The target is the DUF6378 domain-containing protein, and the binder is a small three-helix protein.

Target sequence: MNRKQILNEAEKCVCQDREQQYGAPENSFGAIASLWNSYIESYDMKLVSKDGIVCTLDAHDVGIMMCLFKVARIAGGQTKADNYIDLAGYAACAGEIACKGE

Starting binder sequence: SFIRLLEKVIEHAENLIKLLEENGDGEEYIESLKKIKKKAKELLEEVKKNGDDDDDNEEIRRKVQKLVIKLIQYKLSVFFGDGDFIDDDDN

The predicted pose of the binder on its target:
Amino acid sequence: MNRKQILNEAEKCVCQDREQQYGAPENSFGAIASLWNSYIESYDMKLVSKDGIVCTLDAHDVGIMMCLFKVARIAGGQTKADNYIDLAGYAACAGEIACKGE
Amino acid sequence: SFIRLLEKVIEHAENLIKLLEENGDGEEYIESLKKIKKKAKELLEEVKKNGDDDDDNEEIRRKVQKLVIKLIQYKLSVFFGDGDFIDDDDN
């Protein structure tokens, strides 16, 4: 599979057809962030910046962390095309969230 | 608290089931999501009976964590086509 094919498959996974059926990617990432924040809270823990500001994970953080997850699978020897396709898709969704502010 | 987390697990599972039913898609996911919801409701009742001084927090926490992970995996499969990684934590 070449790089054009990988990009085409990633587009199919995160294209507007799926968005039309299931909603924008940031909505799903927002729900996952809510679950992750609640998981942290269940340990009586908080995320704190270097400046001491209490932080929460957001939809963009989820997209980036899923990218890191796919990289970890690849580094562990799982070099199937699906891992690269998913990595590209998550990066595109995270990028859309980060760059949507115009 | 586990109560709030379990309530969110139930809510997100219900919403995903409803979405899949509306799209006529993913019947195999719907059955699994119903199991997640049922288990989350059982754990929620157990936590409510034990209150906040529950010394079995570690076991309940592990069960809740597995439900959260599984729910997220199903969400990723539905919304992003990422089904390669369902119910396998052994790598």
């Amino acid at each position: 599979m070449n790089r054009k094919q990988i990009l085409n498959e990633a587009e199919k996974c995160v294209c507007q057809d799926r968005e039309q059926q299931y909603g924008a990617p940031e909505n799903s990432f927002g729900a996952i962030a809510s679950l992750w924040n609640s998981y942290i809270e269940s340990y009586d823990m908080k995320l704190v910046s270097k400046d001491g500001i209490v932080c929460t994970l957001d939809a963009h953080d989820v997209g980036i962390m899923m990218c890191l997850f796919k990289v970890a699978r690849i580094a562990g020897g799982q070099t199937k095309a699906d891992n690269y396709i998913d990595l590209a898709g998550y990066a595109a969704c995270a990028g859309e969230i980060a760059c949507k502010g115009e | 608290s586990f109560i709030r987390l379990l309530e969110k697990v139930i809510e997100h599972a219900e919403n995903l089931i409803k979405l899949l039913e509306e799209n006529g898609d993913g019947e195999e996911y719907i059955e699994s999501l119903k199991k997640i919801k049922k288990k989350a409701k059982e754990l929620l009742e157990e936590v409510k009976k034990n209150g906040d001084d529950d010394d079995d927090n570690e076991e309940i926490r592990r069960k809740v964590q597995k439900l959260v992970i599984k729910l997220i995996q199903y969400k990723l499969s539905v919304f992003f086509g990422d089904g390669d990684f369902i119910d396998d934590d052994d790598n």

Everything below is computed, not measured: the structures are models, and each shift in binding reflects how a structure prediction model rates that variant's interface.

## Positions 78 and 80

How would you describe the impact of Val78→Ile with Phe80→Val, near the end of the binder's helix 3, on binding? Negligible, most likely, by the prediction, so the starting design remains the parent. Ile78 keeps what Val78 had: packing on the target's Tyr22 and a hydrogen bond from its own backbone to Arg18. Phe80 touches Pro25, Ser28, Phe29, Tyr90 and Cys93, while the smaller Val80 keeps only Phe29 and Tyr90. Perhaps those two hydrophobic contacts are enough here.

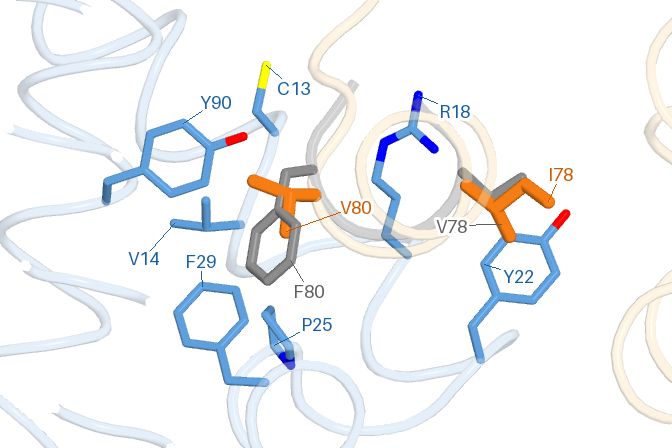
Close-up of Val78→Ile and Phe80→Val with target residues including Arg18, Tyr22, Phe29 and Tyr90; old side chains are gray, new ones orange and the target's residues blue. Dashes in these pictures mark polar contacts in a single prediction; the discussion ignores those that don't recur across predictions.

## Positions 71 and 85

Does the mutant with Leu71→Trp in helix 3 and Phe85→Asp in the loop after it bind the target more tightly than the parent does? No, less tightly, according to the model, and the parent stays. In the parent, Leu71 only grazes the target's Leu35, while Phe85 packs on Phe69. The mutant's pose is too uncertain to read new contacts from. A likely factor is that a charged Asp cannot replace an aromatic ring against Phe69, but the bulky Trp came along too, so the blame can't be divided.

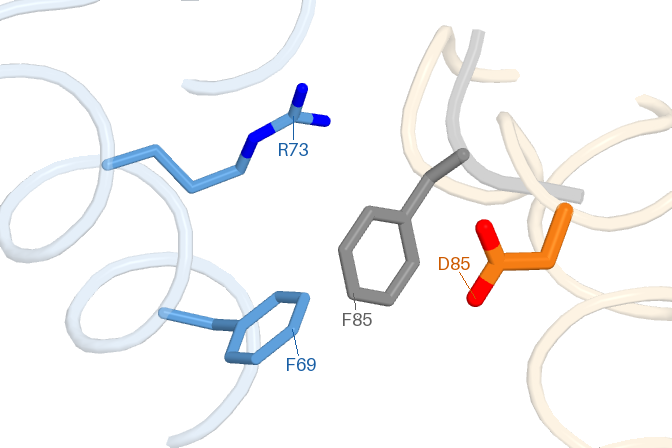
Close-up of Phe85→Asp near the target's Phe69 and Arg73, with the variant laid onto the earlier design's pose.

## Position 68

Does Val68→Ile, in the middle of helix 3, show enhanced affinity over the parent? Yes, enhanced, the model predicts, and this mutant becomes the new parent. Val68 has no steady contact with the target; Ile68 packs on Leu35, Ser38 and Tyr39. The extra carbon probably lets the side chain reach a surface that Val falls short of. The gain comes even though binder Lys8 loses its hydrogen bonds to Ser34 and Ser38.

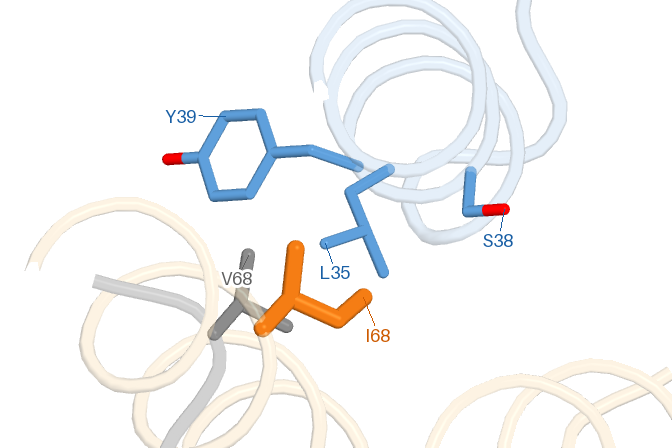
Close-up of Val68→Ile with the target's Leu35, Ser38 and Tyr39.

## Positions 65 and 75

True or false: relative to the parent, Gln65→Arg with Lys75→Ile, both in helix 3, would favor binding to the target? True, as predicted, and the pair is carried forward. Gln65 packs on Tyr39 and Tyr43 and hydrogen-bonds to Ser42. Arg65 keeps all that, adds packing on Ser42 and also hydrogen-bonds to that residue's backbone. Lys75 packs on Ile32 and Leu35; Ile75 keeps only Ile32. Arg's longer, polar side chain may explain part of the gain, but the two changes arrive together and neither can claim it.

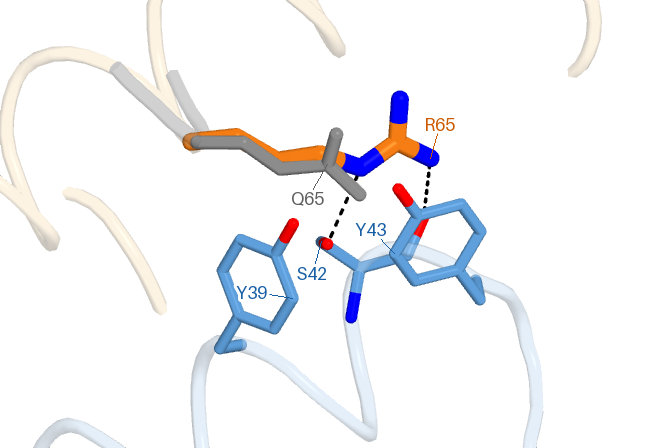
Close-up of Gln65→Arg with the target's Tyr39, Ser42 and Tyr43.

## Position 43

Does Leu43→Ala, in helix 2, make the binder–target association less stable? No, the association is predicted to become more stable, and Ala43 joins the parent. Yet neither Leu43 nor Ala43 has a steady contact with the target. Elsewhere, Arg61 gains a hydrogen bond to Ser42 and packing on Tyr43, while Arg4 loses a salt bridge with Glu41. Nothing at position 43 itself explains the improvement.

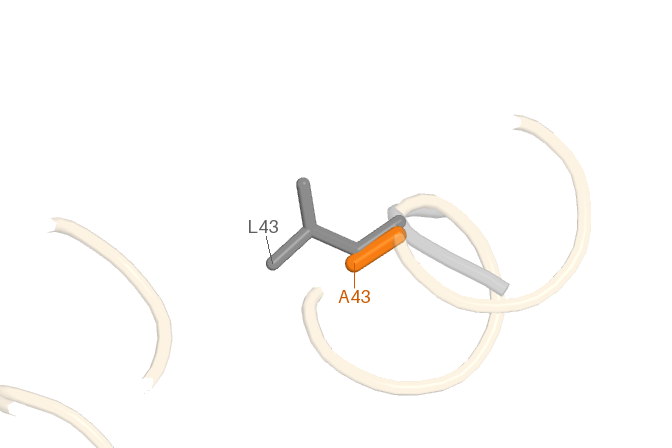
Close-up of Leu43→Ala, where no target residue is close enough to be drawn.

## Positions 65 and 75 again

Does undoing two earlier changes, with Arg65→Gln and Ile75→Lys, cost us anything in binding to the target? Yes, binding is lost in the prediction, so the parent keeps Arg65 and Ile75. Position 65 looks the same either way: both side chains hydrogen-bond to Tyr39 and Tyr43 and pack on Tyr39. At 75, Ile packs on Ser28 and Ile32, whereas Lys packs on Ala31 instead. Trading a hydrophobic side chain beside Ile32 for a charged one plausibly hurts, though the pair is again tested only as a pair.

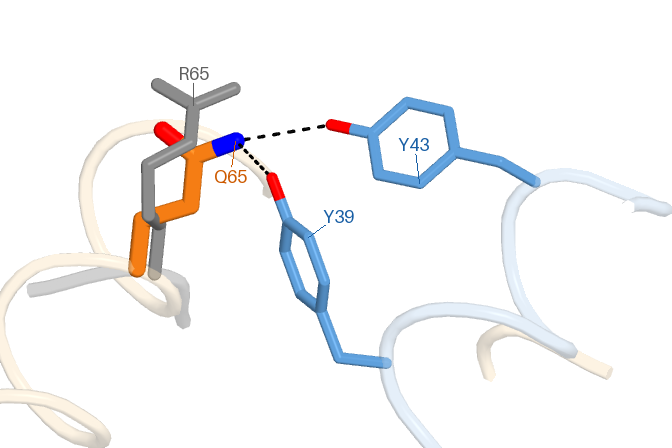
Close-up of Arg65→Gln with the target's Tyr39 and Tyr43.

## Position 88

How would you describe the impact of Asp88→Met, in the loop near the binder's end, on binding? Negligible, most likely, in the model's estimate, and the parent is unchanged. Neither side chain has a steady contact with the target, so swapping a charge for a hydrophobic group has little to act on.

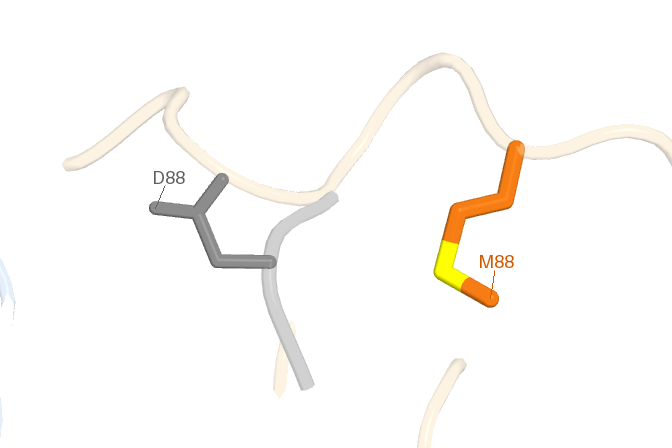
Close-up of Asp88→Met, with the old binder laid onto the new pose and no target residue close enough to be drawn.

## Position 82

Does the Asp82→Glu mutant, changed in the loop after helix 3, bind the target more tightly than the parent does? No, just as tightly, by prediction; the parent stands. Asp82 forms a salt bridge with the target's Lys70, hydrogen-bonds to Tyr90, and sits near the like-charged Asp86. Glu82 does all the same. Keeping the negative charge probably matters more than the added length. In this model binder Asp84 loses its salt bridges with Lys70 and Arg73, without a clear penalty.

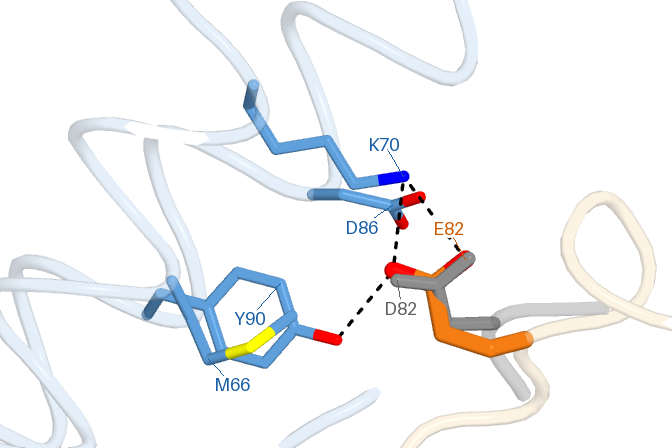
Close-up of Asp82→Glu with the target's Met66, Lys70, Asp86 and Tyr90.

## Position 61

Does Arg61→Gln, near the start of helix 3, show enhanced affinity over the parent? No, diminished, the model expects, and Arg61 stays. Arg61 hydrogen-bonds to Ser42, both side chain and backbone, and packs on Tyr43. Gln61 keeps no steady contact. It is polar too, but shorter, and probably cannot reach as far.

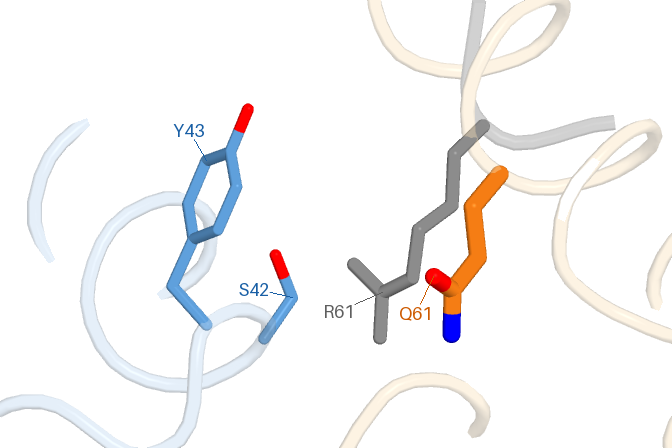
Close-up of Arg61→Gln with the target's Ser42 and Tyr43.

## Positions 25 and 53

True or false: relative to the parent, Asp25→Met with Asp53→Tyr, both in loops, would favor binding to the target? False; it is predicted to disfavor binding, and the parent stays. The contacts might have suggested otherwise. Asp25 only grazes Tyr22, while Met25 packs on Gln21 and Tyr22. Asp53 sits near the like-charged Asp44 of the target, and Tyr53 removes that repulsion without making a steady contact. Arg61 does lose a hydrogen bond to Ser42, but the local picture doesn't account for the result.

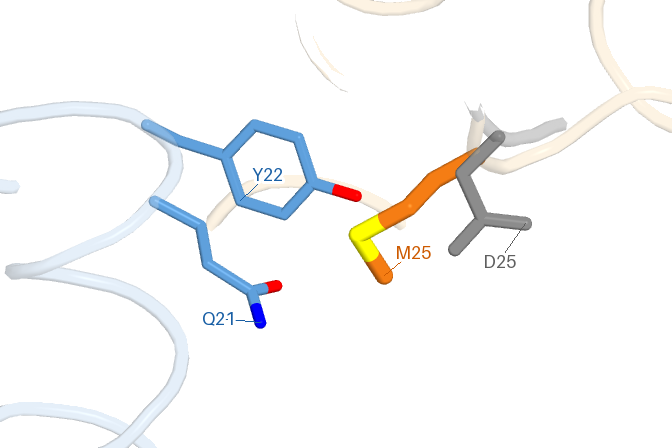
Close-up of Asp25→Met with the target's Gln21 and Tyr22.

## Position 61 again

Does Arg61→His make the binder–target association less stable? Yes, the association becomes less stable in the prediction, and Arg61 is kept once more. His61, like Gln61, has no steady contact, so the hydrogen bonds to Ser42 and the packing on Tyr43 disappear. His also falls short of Arg's length, which is the likely common thread.

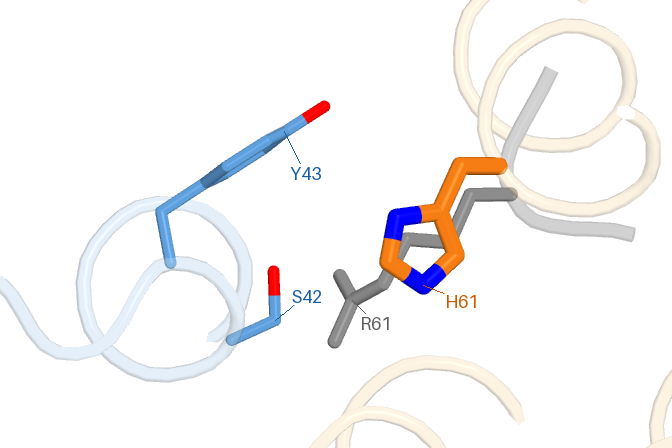
Close-up of Arg61→His with the target's Ser42 and Tyr43.

## Positions 71 and 85 again

Does Leu71→Met with Phe85→Leu cost us anything in binding to the target? Yes, binding is lost, the model predicts, and the parent is retained. Met71 packs on Leu35 just as Leu71 does. Phe85 packs on Met66 and Phe69, while Leu85 keeps only Phe69. Losing the aromatic ring may weaken this patch, but Arg61 also loses its contacts with Ser42 and Tyr43, and two changes were made at once.

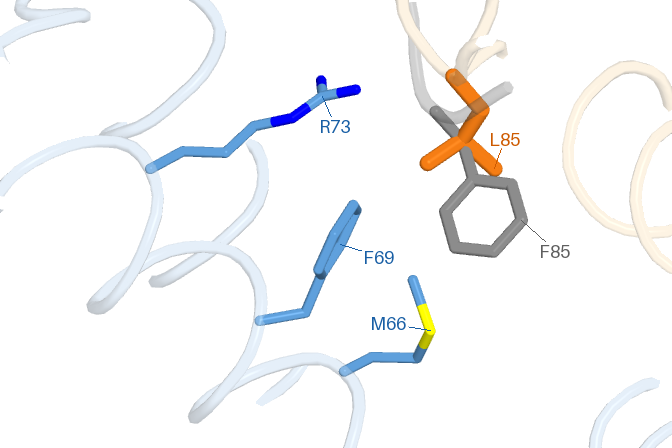
Close-up of Phe85→Leu with the target's Met66, Phe69 and Arg73.

## Positions 5 and 72

How would you describe the impact of Leu5→Val in helix 1 with Ile72→Val in helix 3 on binding? Positive, most likely, by the prediction, and this mutant becomes the new parent. Leu5 packs on Ser38, Tyr39 and Ser42; Val5 packs on Ser38, Glu41 and Ser42. Ile72 packs on Ile32 and Trp36; Val72 packs on Ile32 and Leu35. Both positions stay hydrophobic, and the slimmer side chains may simply fit better. Which one helps more is unknown.

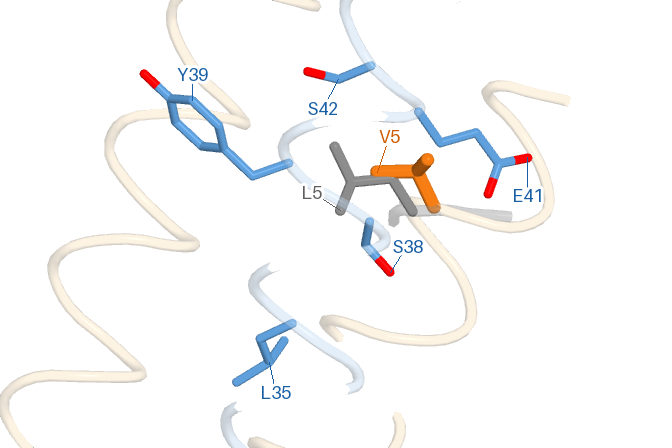
Close-up of Leu5→Val with the target's Leu35, Ser38, Tyr39, Glu41 and Ser42.

## Positions 23 and 80

Does the mutant with Asn23→Gln, at the end of helix 1, and Phe80→Val bind the target more tightly than the parent does? No, just as tightly, in the model's view, and the parent stays. Asn23 hydrogen-bonds to the backbone of Gln21 and packs on Gln21 and Tyr22; Gln23 still bonds to and packs on Gln21. Phe80 packs on Val14, Pro25, Phe29 and Tyr90, and Val80 again keeps Phe29 and Tyr90. That shared hydrophobic core of contacts may be what counts.

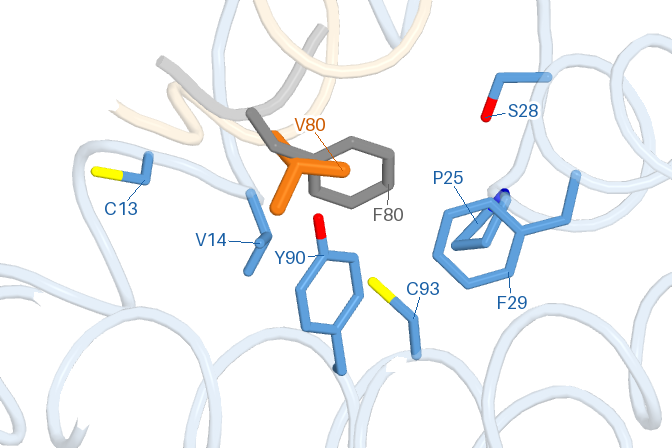
Close-up of Phe80→Val with target residues including Val14, Pro25, Phe29 and Tyr90.

## Positions 19 and 69

Does Leu19→Ala in helix 1 with Ile69→Val in helix 3 show enhanced affinity over the parent? No, comparable, by prediction, so nothing is carried forward. Leu19 packs on Tyr22, and Ala19 loses that contact. Ile69 and Val69 both pack on Tyr39. Other binder residues also pack on Tyr22, which might cushion the loss.

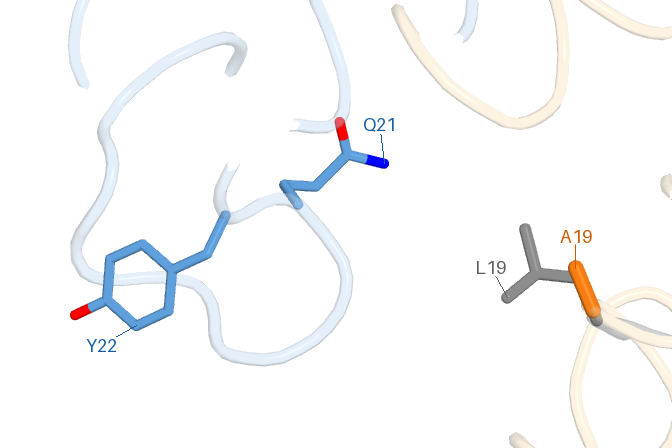
Close-up of Leu19→Ala with the target's Gln21 and Tyr22.

## Positions 23 and 80 again

True or false: relative to the parent, Asn23→Met with Phe80→Leu would favor binding to the target? False; binding is expected to be unaffected, and the parent remains. Met23 gives up the hydrogen bond to Gln21's backbone and merely brushes Gln20 and Gln21. Leu80, like Val80 before it, holds on to Phe29 and Tyr90, which again may be sufficient.

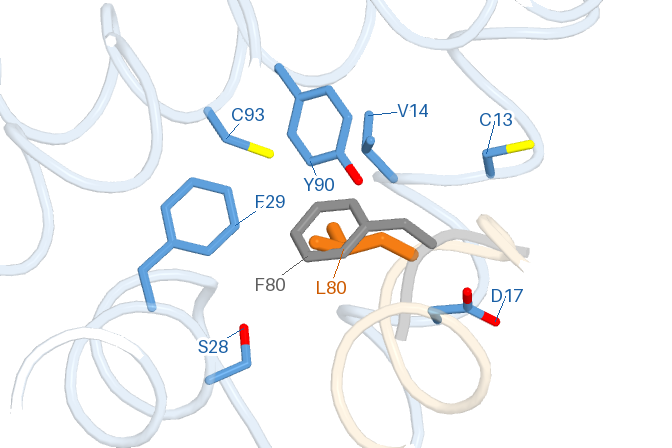
Close-up of Phe80→Leu with target residues including Val14, Phe29 and Tyr90.

## Position 91

Does Asn91→Leu, at the binder's very last residue, make the association less stable? No, its predicted stability is about the same, and the parent is kept. Neither side chain has a steady contact with the target, so there is little for the change to gain or lose.

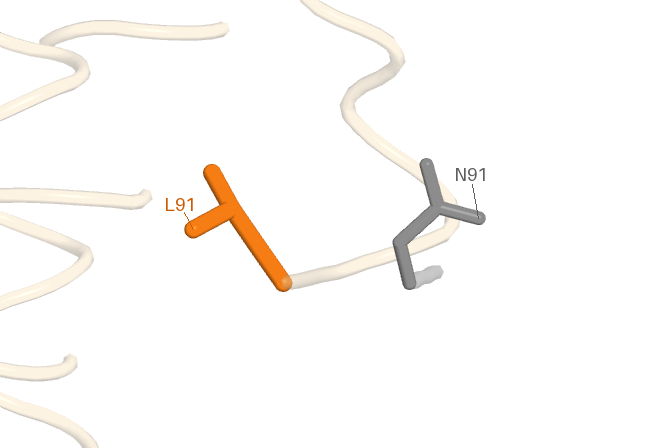
Close-up of Asn91→Leu, with the old binder laid onto the new pose and no target residue close enough to be drawn.

## Positions 9 and 68

Does Val9→Leu in helix 1 with Ile68→Ala in helix 3 cost us anything in binding to the target? Yes, a great deal of binding is lost in the prediction, and the parent stays. Position 9 just grazes Leu35 with either side chain. Ile68 packs on Leu35, Ser38 and Tyr39, while Ala68 has no steady contact. Ala is probably too small to fill the space, though Val9→Leu may contribute.

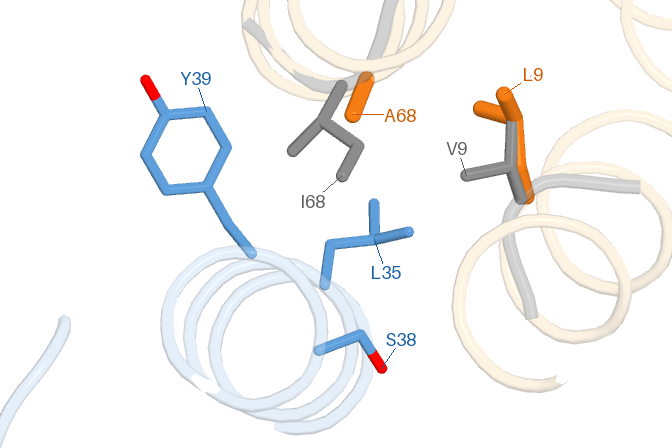
Close-up of Ile68→Ala and Val9→Leu with the target's Leu35, Ser38 and Tyr39.

## Positions 5 and 72 again

How would you describe the impact of Val5→Thr with Val72→Ser on binding? Negative, most likely, the model indicates, and the parent holds. Val5 packs on Ser38, Glu41 and Ser42; Thr5 keeps only Ser38. Val72 packs on Ile32 and Leu35; Ser72 swaps that for a hydrogen bond to Trp36. Polar side chains seem a poor trade for hydrophobic packing here, with the two effects unseparated.

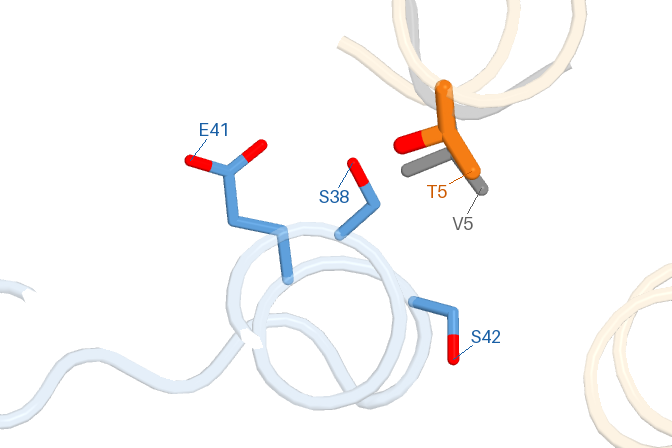
Close-up of Val5→Thr with the target's Ser38, Glu41 and Ser42.

## What this target wants

The best design is therefore the parent still standing, with Leu5→Val, Leu43→Ala, Gln65→Arg, Val68→Ile, Ile72→Val and Lys75→Ile. It is predicted to bind far better than the start.

Final binder sequence: SFIRVLEKVIEHAENLIKLLEENGDGEEYIESLKKIKKKAKEALEEVKKNGDDDDDNEEIRRKVRKLIIKLVQYILSVFFGDGDFIDDDDN

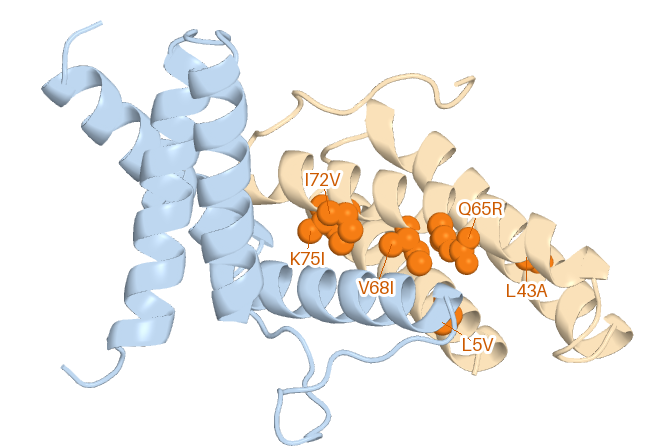
The whole final complex, with the target pale blue, the binder pale orange and the side chains that differ from the start shown as orange spheres.

What do the predictions favor? Above all, a well-sized hydrophobic side chain at position 68, against the target's Leu35, Ser38 and Tyr39: Ile beats Val in a clean test, and Ala, tested with a change at 9, does far worse. Positions 5 and 72 also favor hydrophobic side chains, with the Val pair ahead of both the larger Leu/Ile pair and the polar Thr/Ser pair.

Near Ser42 and Tyr43, position 61 favors Arg; Gln and His each fail alone. Arg65 and Ile75 beat Gln65 and Lys75 in both directions, but only as a pair. Phe85, beside Met66 and Phe69, looks worth keeping, since both replacements do worse, each alongside a change at 71.

Elsewhere there is latitude. Position 80 accepts Phe, Val or Leu facing Phe29 and Tyr90, and position 82 accepts either acid near Lys70. Positions 88 and 91 seem indifferent to the changes tried. Ala43 helps for reasons the contacts don't reveal.

What should be avoided, then? Shrinking position 68, shortening Arg61, and putting polar groups at 5 and 72 together.